# Minibinder designs against a 2'-5' RNA ligase family protein

The target is a 2'-5' RNA ligase family protein from Pseudonocardiaceae.

Target sequence: MSSDPGGPVDTLRSHWWWRPGWRYGRRCYTWLLTFARRPELHRLVSRYQGAMFALEGFDLVPLEWLHLPLQDVGFTDEVTPDQATRVADAVTPRLAEVGPLTLTFHELRLTSEALVLPARPLGALEPVRTAIREAVAEVLGADRVPAATEPVPQVSVAYANAPANAVFARAMLSGVDAPQVEVPVTAASLVVLGRDHHMYEWQNLASAPLRTSV

Starting binder sequence: DDDLSEEELRAALAVRRIARSNDEEFAEAVLSDPDSPESRARNAFLEVAANPPLFSQFKRYVRREER

Folding the sequences together gives this model.
Amino acid sequence: MSSDPGGPVDTLRSHWWWRPGWRYGRRCYTWLLTFARRPELHRLVSRYQGAMFALEGFDLVPLEWLHLPLQDVGFTDEVTPDQATRVADAVTPRLAEVGPLTLTFHELRLTSEALVLPARPLGALEPVRTAIREAVAEVLGADRVPAATEPVPQVSVAYANAPANAVFARAMLSGVDAPQVEVPVTAASLVVLGRDHHMYEWQNLASAPLRTSV
Amino acid sequence: DDDLSEEELRAALAVRRIARSNDEEFAEAVLSDPDSPESRARNAFLEVAANPPLFSQFKRYVRREER
């Protein structure tokens, strides 16, 4: 990001443009980490979102909709419910062999479309993503496994919803003192995800637990 | 103290109005001078925002005024 022409992020653009394949009303089967019951992460996120209350041009992610994308499966009009079920069945035994795993969140990072919390340590989720990707490939075929959309595992805290100069977000967020938090990863969720109305929200379909003890 | 003072409310409203107006001079002062009046005002707002009882009071006030 810092190697882009023009240096650090200077300009924000709306996150809510329709990425290729997406349109209003379309839904995607996807694997996520979710954080509805993680009060320590909620406190960290709330501290940053409080600072952002002074800003315009951002849609804050509701705490119940905090998530970390792991692996798309496919749009619901291209992947049948039976295929989604078979993916979940294939993921479950693979993830049972992964872990235990704890992620650390701390530093807020500004991108051209969002404010995000990268998950640390880097690489910690690779075994999870690999296990899920292999299961999707087994069920759908390797040529049908969707490409990764976010190469760095991260939780979005807010999305830009309009063009803006990034300097105001930097000024309000610079040096905000927020404690580091640790979050155990106990399961990955298969969901039906929508992004209508400037918000990611989903219906849960399945949960695949990770190993919780060595 | 878990009650938002009149002074805290005025300061927080002022920072919010300035930040929402895209005032580059405010942003530059905050980024370049931690002892500026702008930085002190921003930090005062952040203290309100970091205190859940105070922030809840501030948000209720803002919601009322923006209707």
């Amino acid at each position: 990001m810092s190697s882009d022409p023009g240096g650090p992020v200077d300009t924000l653009r709306s996150h809510w443009w329709w990425r290729p394949g997406w349109r209003y009303g379309r839904r995607c089967y996807t694997w996520l980490l979710t954080f509805a019951r993680r009060p320590e992460l909620h406190r960290l996120v709330s501290r940053y979102q409080g600072a952002m209350f002074a800003l315009e041009g951002f849609d804050l992610v509701p705490l119940e909709w905090l998530h970390l994308p792991l692996q798309d499966v496919g749009f619901t009009d291209e992947v049948t419910p039976d295929q989604a079920t078979r993916v979940a069945d294939a993921v479950t035994p693979r993830l049972a062999e992964v872990g235990p795993l704890t992620l650390t969140f701390h530093e807020l990072r500004l991108t051209s479309e969002a404010l995000v919390l990268p998950a640390r340590p880097l690489g910690a989720l690779e075994p999870v993503r690999t296990a899920i990707r292999e299961a999707v490939a087994e069920v759908l075929g390797a040529d049908r496994v969707p490409a990764a959309t976010e190469p760095v595992p991260q939780v979005s805290v807010a999305y830009a919803n309009a063009p803006a100069n990034a300097v105001f977000a930097r000024a309000m967020l610079s040096g905000v003192d927020a404690p580091q938090v640790e979050v155990p990863v106990t399961a990955a969720s298969l969901v039906v995800l929508g992004r209508d109305h400037h918000m990611y929200e989903w219906q849960n379909l399945a949960s695949a637990p990770l190993r919780t003890s060595v | 103290d878990d009650d938002l003072s009149e002074e805290e409310l005025r300061a927080a409203l002022a920072v919010r109005r300035i930040a929402r107006s895209n005032d580059e001079e405010f942003a530059e002062a905050v980024l370049s001078d931690p002892d500026s009046p702008e930085s002190r005002a921003r930090n005062a707002f952040l203290e309100v925002a970091a205190n859940p009882p105070l922030f809840s009071q501030f948000k209720r006030y803002v919601r009322r005024e923006e209707r």

Every structure and effect described here comes from computational prediction, not measurement.

## 1. Threonine in place of Asp3

Binder Asp3 lies in the N-terminal loop and makes no steady contact with the target. With threonine there, the design outperforms the starting binder in silico and becomes the parent.

Thr3 also stays clear of the target. Elsewhere, binder Arg16 gains a hydrogen bond to the backbone of target Phe53, while binder Glu24 loses one to target Asn165. The contacts do not explain the gain.

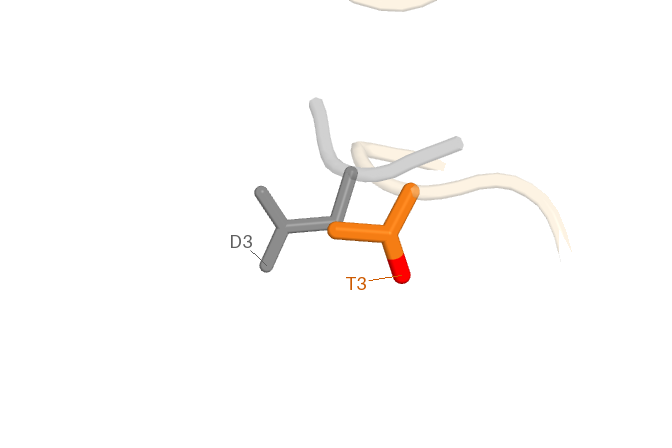
Threonine in place of binder Asp3, with the old side chain gray and the new one orange; target residues, otherwise blue, are too distant to appear. In every panel, a dashed line is a polar contact in that particular model; the text follows the consensus of the predictions, so the two can differ.

## 2. Tyrosine in place of Arg42

From helix 3, binder Arg42 lies against target Met172 and hydrogen-bonds to the backbone of Ala171, Met172 and Ser174. The tyrosine design underperforms the parent in silico by a wide margin and is dropped.

No reliable binding arrangement is predicted. A broad, rigid ring may not fit where the flexible arginine reaches the target helix.

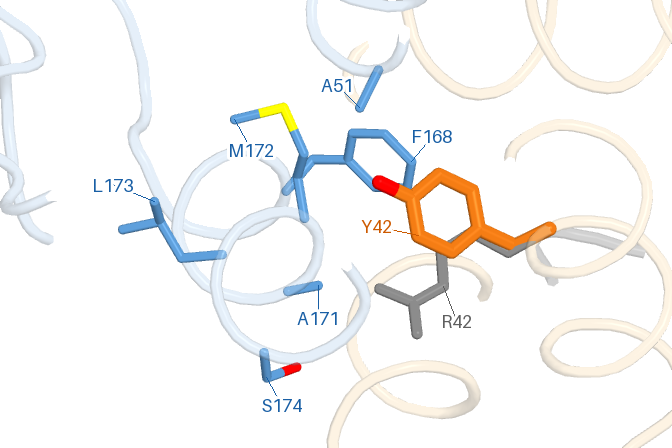
Tyrosine in place of binder Arg42, with target Ala171, Met172 and Ser174.

## 3. Tyrosine in place of Glu28

Binder Glu28, in helix 2, has no lasting target contact. Tyrosine here performs about level with the parent in silico and is not kept.

The ring meets target Val167, and the bond from binder Glu24 to target Asn165 returns. Extra contact at this edge appears to add little.

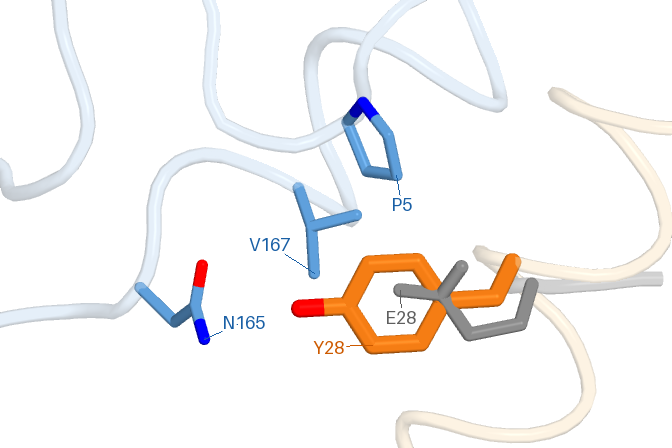
Tyrosine in place of binder Glu28, with target Asn165 and Val167.

## 4. Methionine in place of Arg20

Binder Arg20, in helix 1, runs along target Ala54, Leu55 and Glu56, forming a hydrogen bond to the Leu55 backbone and a salt bridge with Glu56. In silico, the methionine design underperforms, so the parent stays.

Met20 touches only target Glu56. Methionine is long but uncharged and cannot donate a side-chain hydrogen bond, which probably suits this polar stretch poorly.

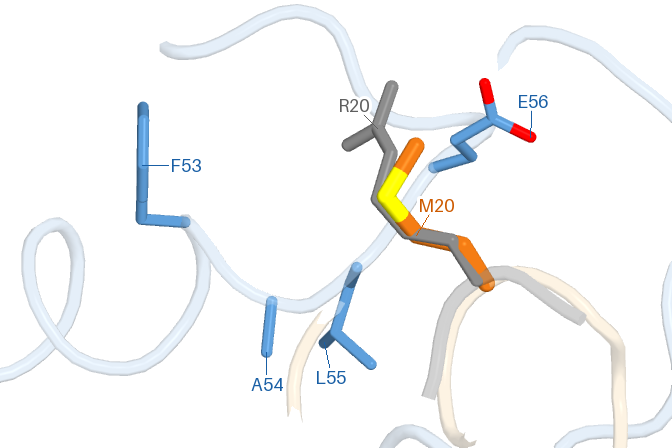
Methionine in place of binder Arg20, with target Ala54, Leu55 and Glu56.

## 5. Tyrosine in place of Phe45

The ring of binder Phe45, in helix 3, sits among target Ala51, Phe53, Ala54 and Met172. Tyrosine outperforms phenylalanine in silico, and this design becomes the parent.

Tyr45 still rests on target Ala54 and Met172 and now hydrogen-bonds to the backbone of Gly50 and Ala54. The added hydroxyl likely finds polar partners while the ring continues to cover nonpolar surface.

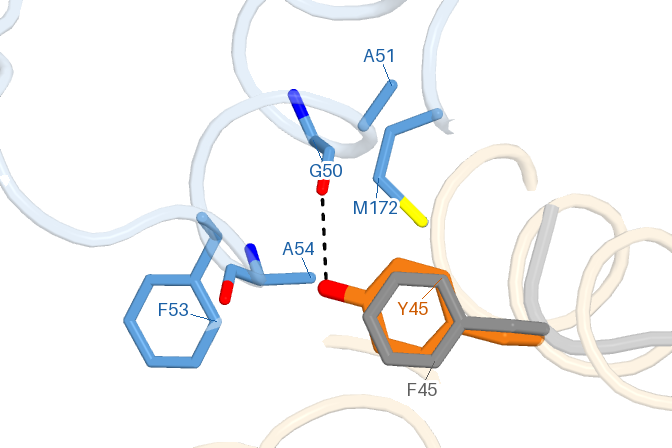
Tyrosine in place of binder Phe45, with target Gly50, Ala54 and Met172.

## 6. Glutamate in place of Arg64

Binder Arg64, in helix 4, does not steadily touch the target. Reversing its charge leaves performance in silico essentially unchanged, and the parent is retained.

Glu64 makes no steady contact either, which probably explains the tolerance. Binder Ala19 and Arg20 lose their packing with target Met172 and Ala54, respectively, at no evident cost.

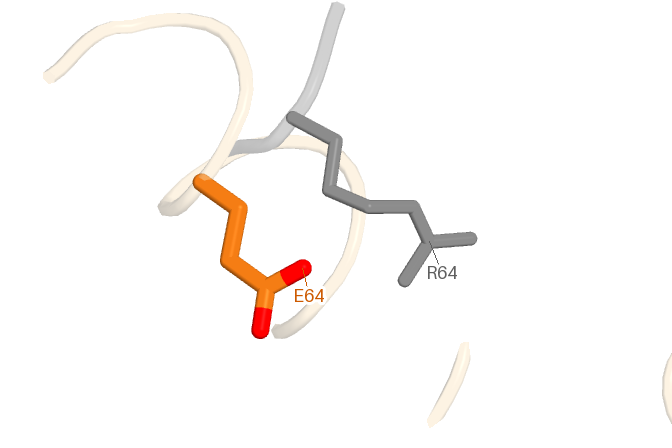
Glutamate in place of binder Arg64, with the parent overlaid on the new pose and no target residue near enough to draw.

## 7. Valine in place of Arg20

In the parent, binder Arg20 still spans target Ala54 to Glu56, with its backbone hydrogen bond and salt bridge. The valine design underperforms heavily in silico and is set aside.

Val20 only grazes target Glu56, and binder contacts around target Phe168 rearrange. Valine lacks arginine's polar tip, as methionine does, and also its reach, which may account for the larger loss.

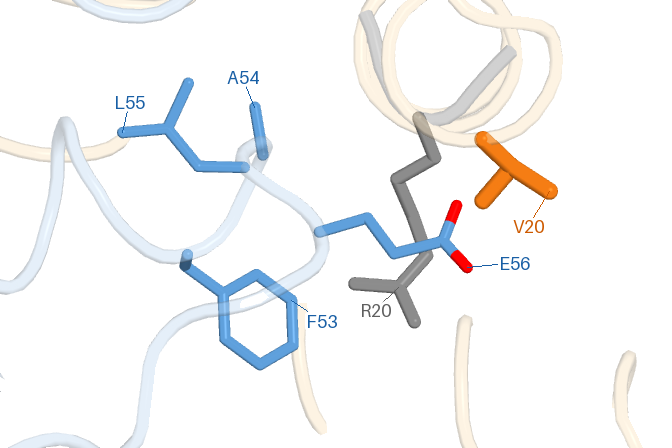
Valine in place of binder Arg20, with target Ala54, Leu55 and Glu56.

## 8. Glutamate in place of Arg16

Binder Arg16, in helix 1, lies across target Phe53 and Ala54 and hydrogen-bonds to the Phe53 backbone. With glutamate, the design severely underperforms the parent in silico and goes no further.

Glu16 keeps only the contact with target Ala54, and binder Arg20 loses its bond to the target Leu55 backbone. A carboxylate cannot donate to a backbone carbonyl, and nearby target Glu56 may repel it.

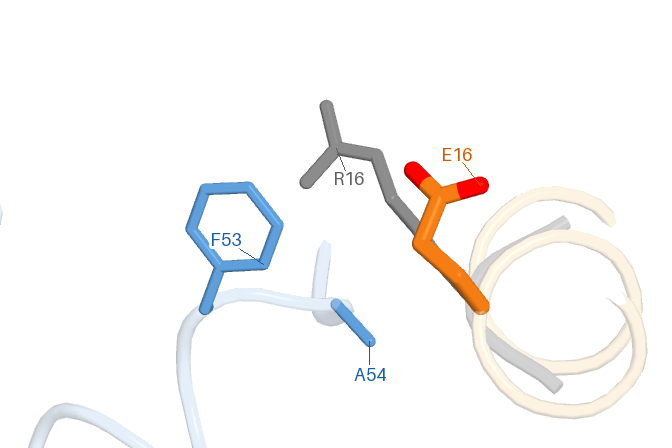
Glutamate in place of binder Arg16, with target Phe53 and Ala54.

## 9. Isoleucine in place of Asn22

Binder Asn22, in the loop between helices 1 and 2, touches target Phe168. The isoleucine design underperforms by a large margin in silico, leaving the parent in place.

Ile22 has no steady target contact, and binder Glu24 also comes off target Phe168. Asparagine can adopt turn conformations that branched isoleucine resists, so the mutation may distort the loop.

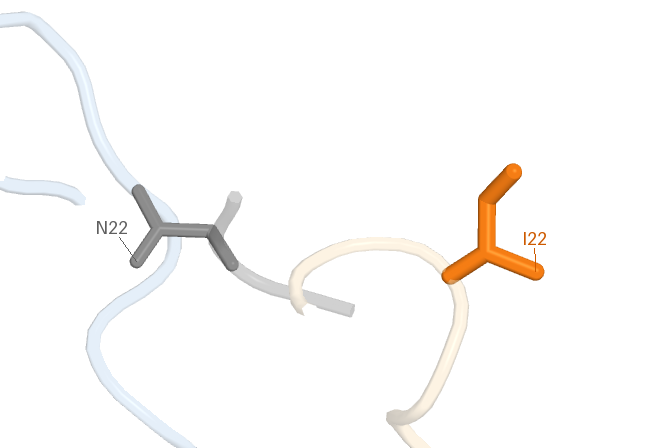
Isoleucine in place of binder Asn22, with the parent overlaid on the new pose and no target residue near enough to draw.

## 10. Arginine in place of Phe58

Binder Phe58, in helix 4, rests against target Phe53. In silico, arginine here underperforms the parent greatly and is rejected.

Arg58 makes no steady target contact, and the binder shifts position: its Arg16 and Ala19 leave target Ala54, while its Asp23 and Phe26 meet target Phe168. The aromatic pairing probably helps seat the binder.

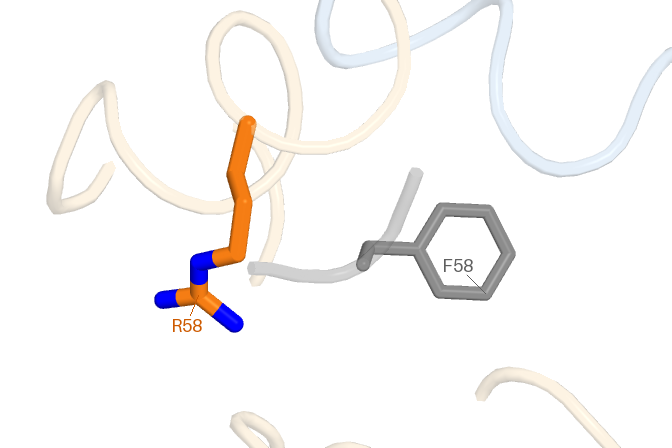
Arginine in place of binder Phe58, with the parent overlaid on the new pose and no target residue near enough to draw.

## 11. Alanine in place of Arg42

This mutation truncates the binder side chain that touches target Met172 and bonds to the backbone of Ala171, Met172 and Ser174. The design roughly matches the parent in silico and is not adopted.

Ala42 has no steady target contact, while binder Leu46 gains one with target Gly175. The arginine's hydrogen bonds thus seem dispensable, suggesting that tyrosine's problem is one of fit.

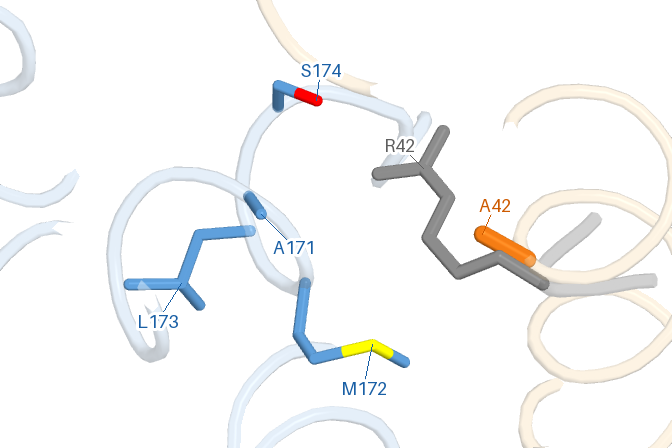
Alanine in place of binder Arg42, with target Ala171, Met172 and Ser174.

## 12. Methionine in place of Phe58

Here a flexible nonpolar chain replaces the binder ring that contacts target Phe53. The result is a design that markedly underperforms in silico; the parent stands.

Met58 does not hold the contact, and binder Leu46 loses target Val176. Since both methionine and arginine fare poorly, the position likely needs the ring's shape as well as its hydrophobicity.

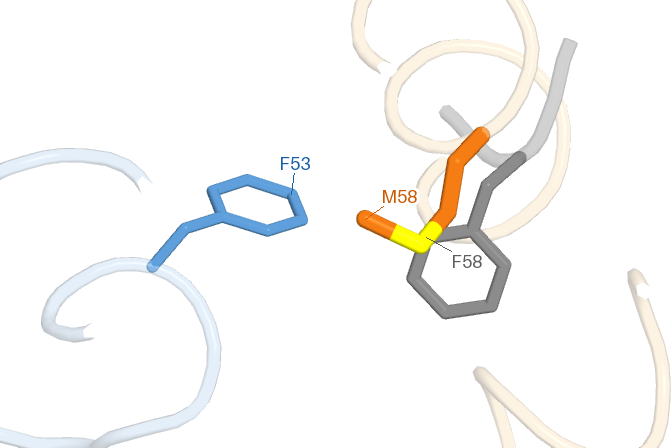
Methionine in place of binder Phe58, with target Phe53.

## 13. Valine in place of Ala19

Binder Ala19, in helix 1, touches target Ala54 and Met172. The valine design outperforms the parent in silico and takes over that role.

Val19 contacts target Leu55, Phe168 and Met172, so its extra methyl groups probably fill nonpolar space that alanine leaves open. Binder Arg20 trades its salt bridge with target Glu56 for a hydrogen bond to the Ala54 backbone, suggesting that the bridge itself is not essential.

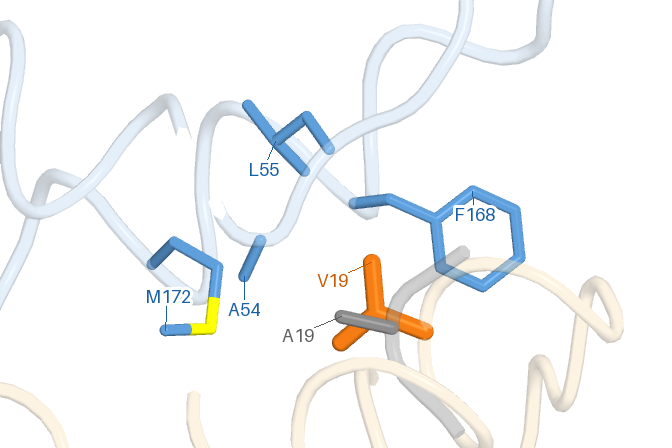
Valine in place of binder Ala19, with target Leu55, Phe168 and Met172.

## 14. Serine in place of Arg16

Binder Arg16 still covers target Phe53 and Ala54 and bonds to the Phe53 backbone. Serine underperforms arginine in silico and is not carried forward.

Ser16 reaches only target Ala54. Binder Arg20 switches its backbone bond from target Leu55 to Phe53, and binder Val62 loses contact with Phe53. Like glutamate, serine leaves that residue less covered, but its lack of negative charge may make the loss milder.

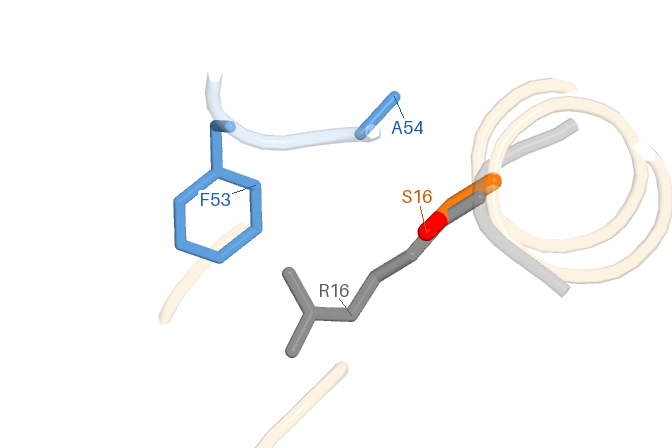
Serine in place of binder Arg16, with target Phe53 and Ala54.

## 15. Methionine in place of Arg42

In this parent, binder Arg42 touches target Met172 and hydrogen-bonds to Ser174 and the Ala171 backbone. The methionine design underperforms sharply in silico and is discarded.

Met42 keeps the contact with target Met172, but binder Val15 and Val19 lose theirs. Because alanine is tolerated, missing hydrogen bonds alone are an unlikely cause. A bulky side chain without arginine's tip may instead disturb the packing around Met172.

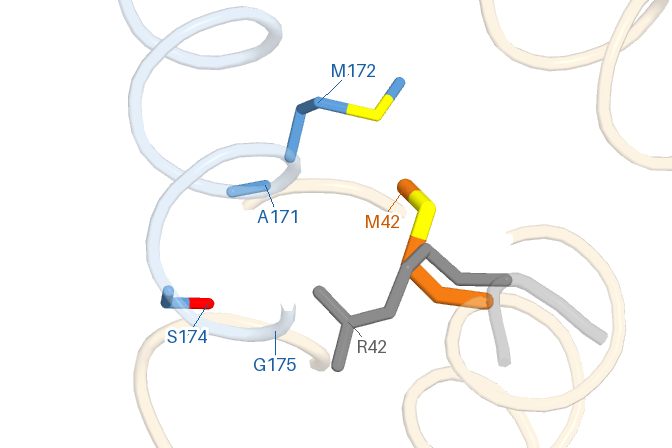
Methionine in place of binder Arg42, with target Ala171, Met172 and Ser174.

## 16. Isoleucine in place of Leu31

Binder Leu31, in helix 2, lies against target Arg170 and Ala171. Isoleucine performs on a par with it in silico, so the parent remains.

Ile31 keeps the same partners, and binder Ala50 picks up target Arg47. This patch apparently accepts either branching pattern.

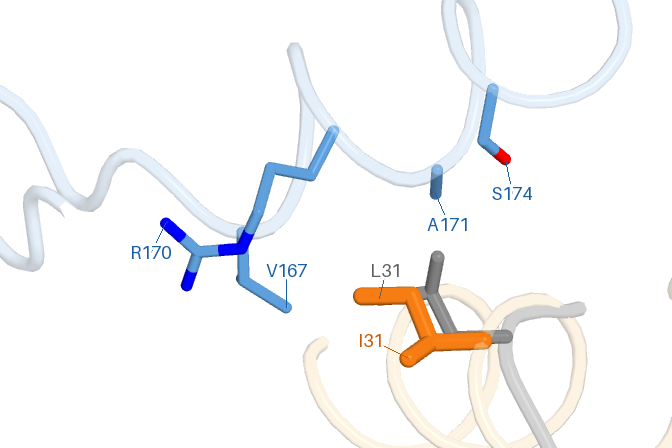
Isoleucine in place of binder Leu31, with target Arg170 and Ala171.

## What the predictions favor

The best design is design 13, which carries Thr3, Val19 and Tyr45. It far outperforms the starting binder in silico, and its interface is predicted with confidence.

Final binder sequence: DDTLSEEELRAALAVRRIVRSNDEEFAEAVLSDPDSPESRARNAYLEVAANPPLFSQFKRYVRREER

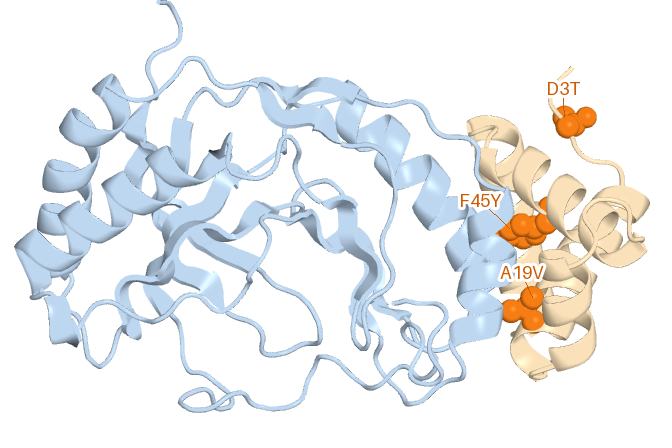
The final complex, with the target pale blue, the binder pale orange and the mutated side chains as orange spheres.

The predictions favor a nonpolar center around target Ala54, Phe168 and Met172. On the binder, that means valine over alanine at 19 and tyrosine at 45, whose hydroxyl can reach the target backbone. Target Phe53 is best met by the binder's aromatic Phe58, alongside the untested Phe55, Lys59 and Val62.

Beside this center, binder positions 16 and 20 favor arginine, long enough to donate hydrogen bonds to the target backbone from Phe53 to Leu55. Binder position 22 favors asparagine over isoleucine, 31 takes leucine or isoleucine, and 42 accepts arginine or alanine. Threonine is favored at 3 for unclear reasons, while the mutations at 28 and 64 matter little.

The binder changes predicted to be worth avoiding are short or acidic residues at 16, nonpolar ones at 20, isoleucine at 22, tyrosine or methionine at 42, and loss of the ring at 58.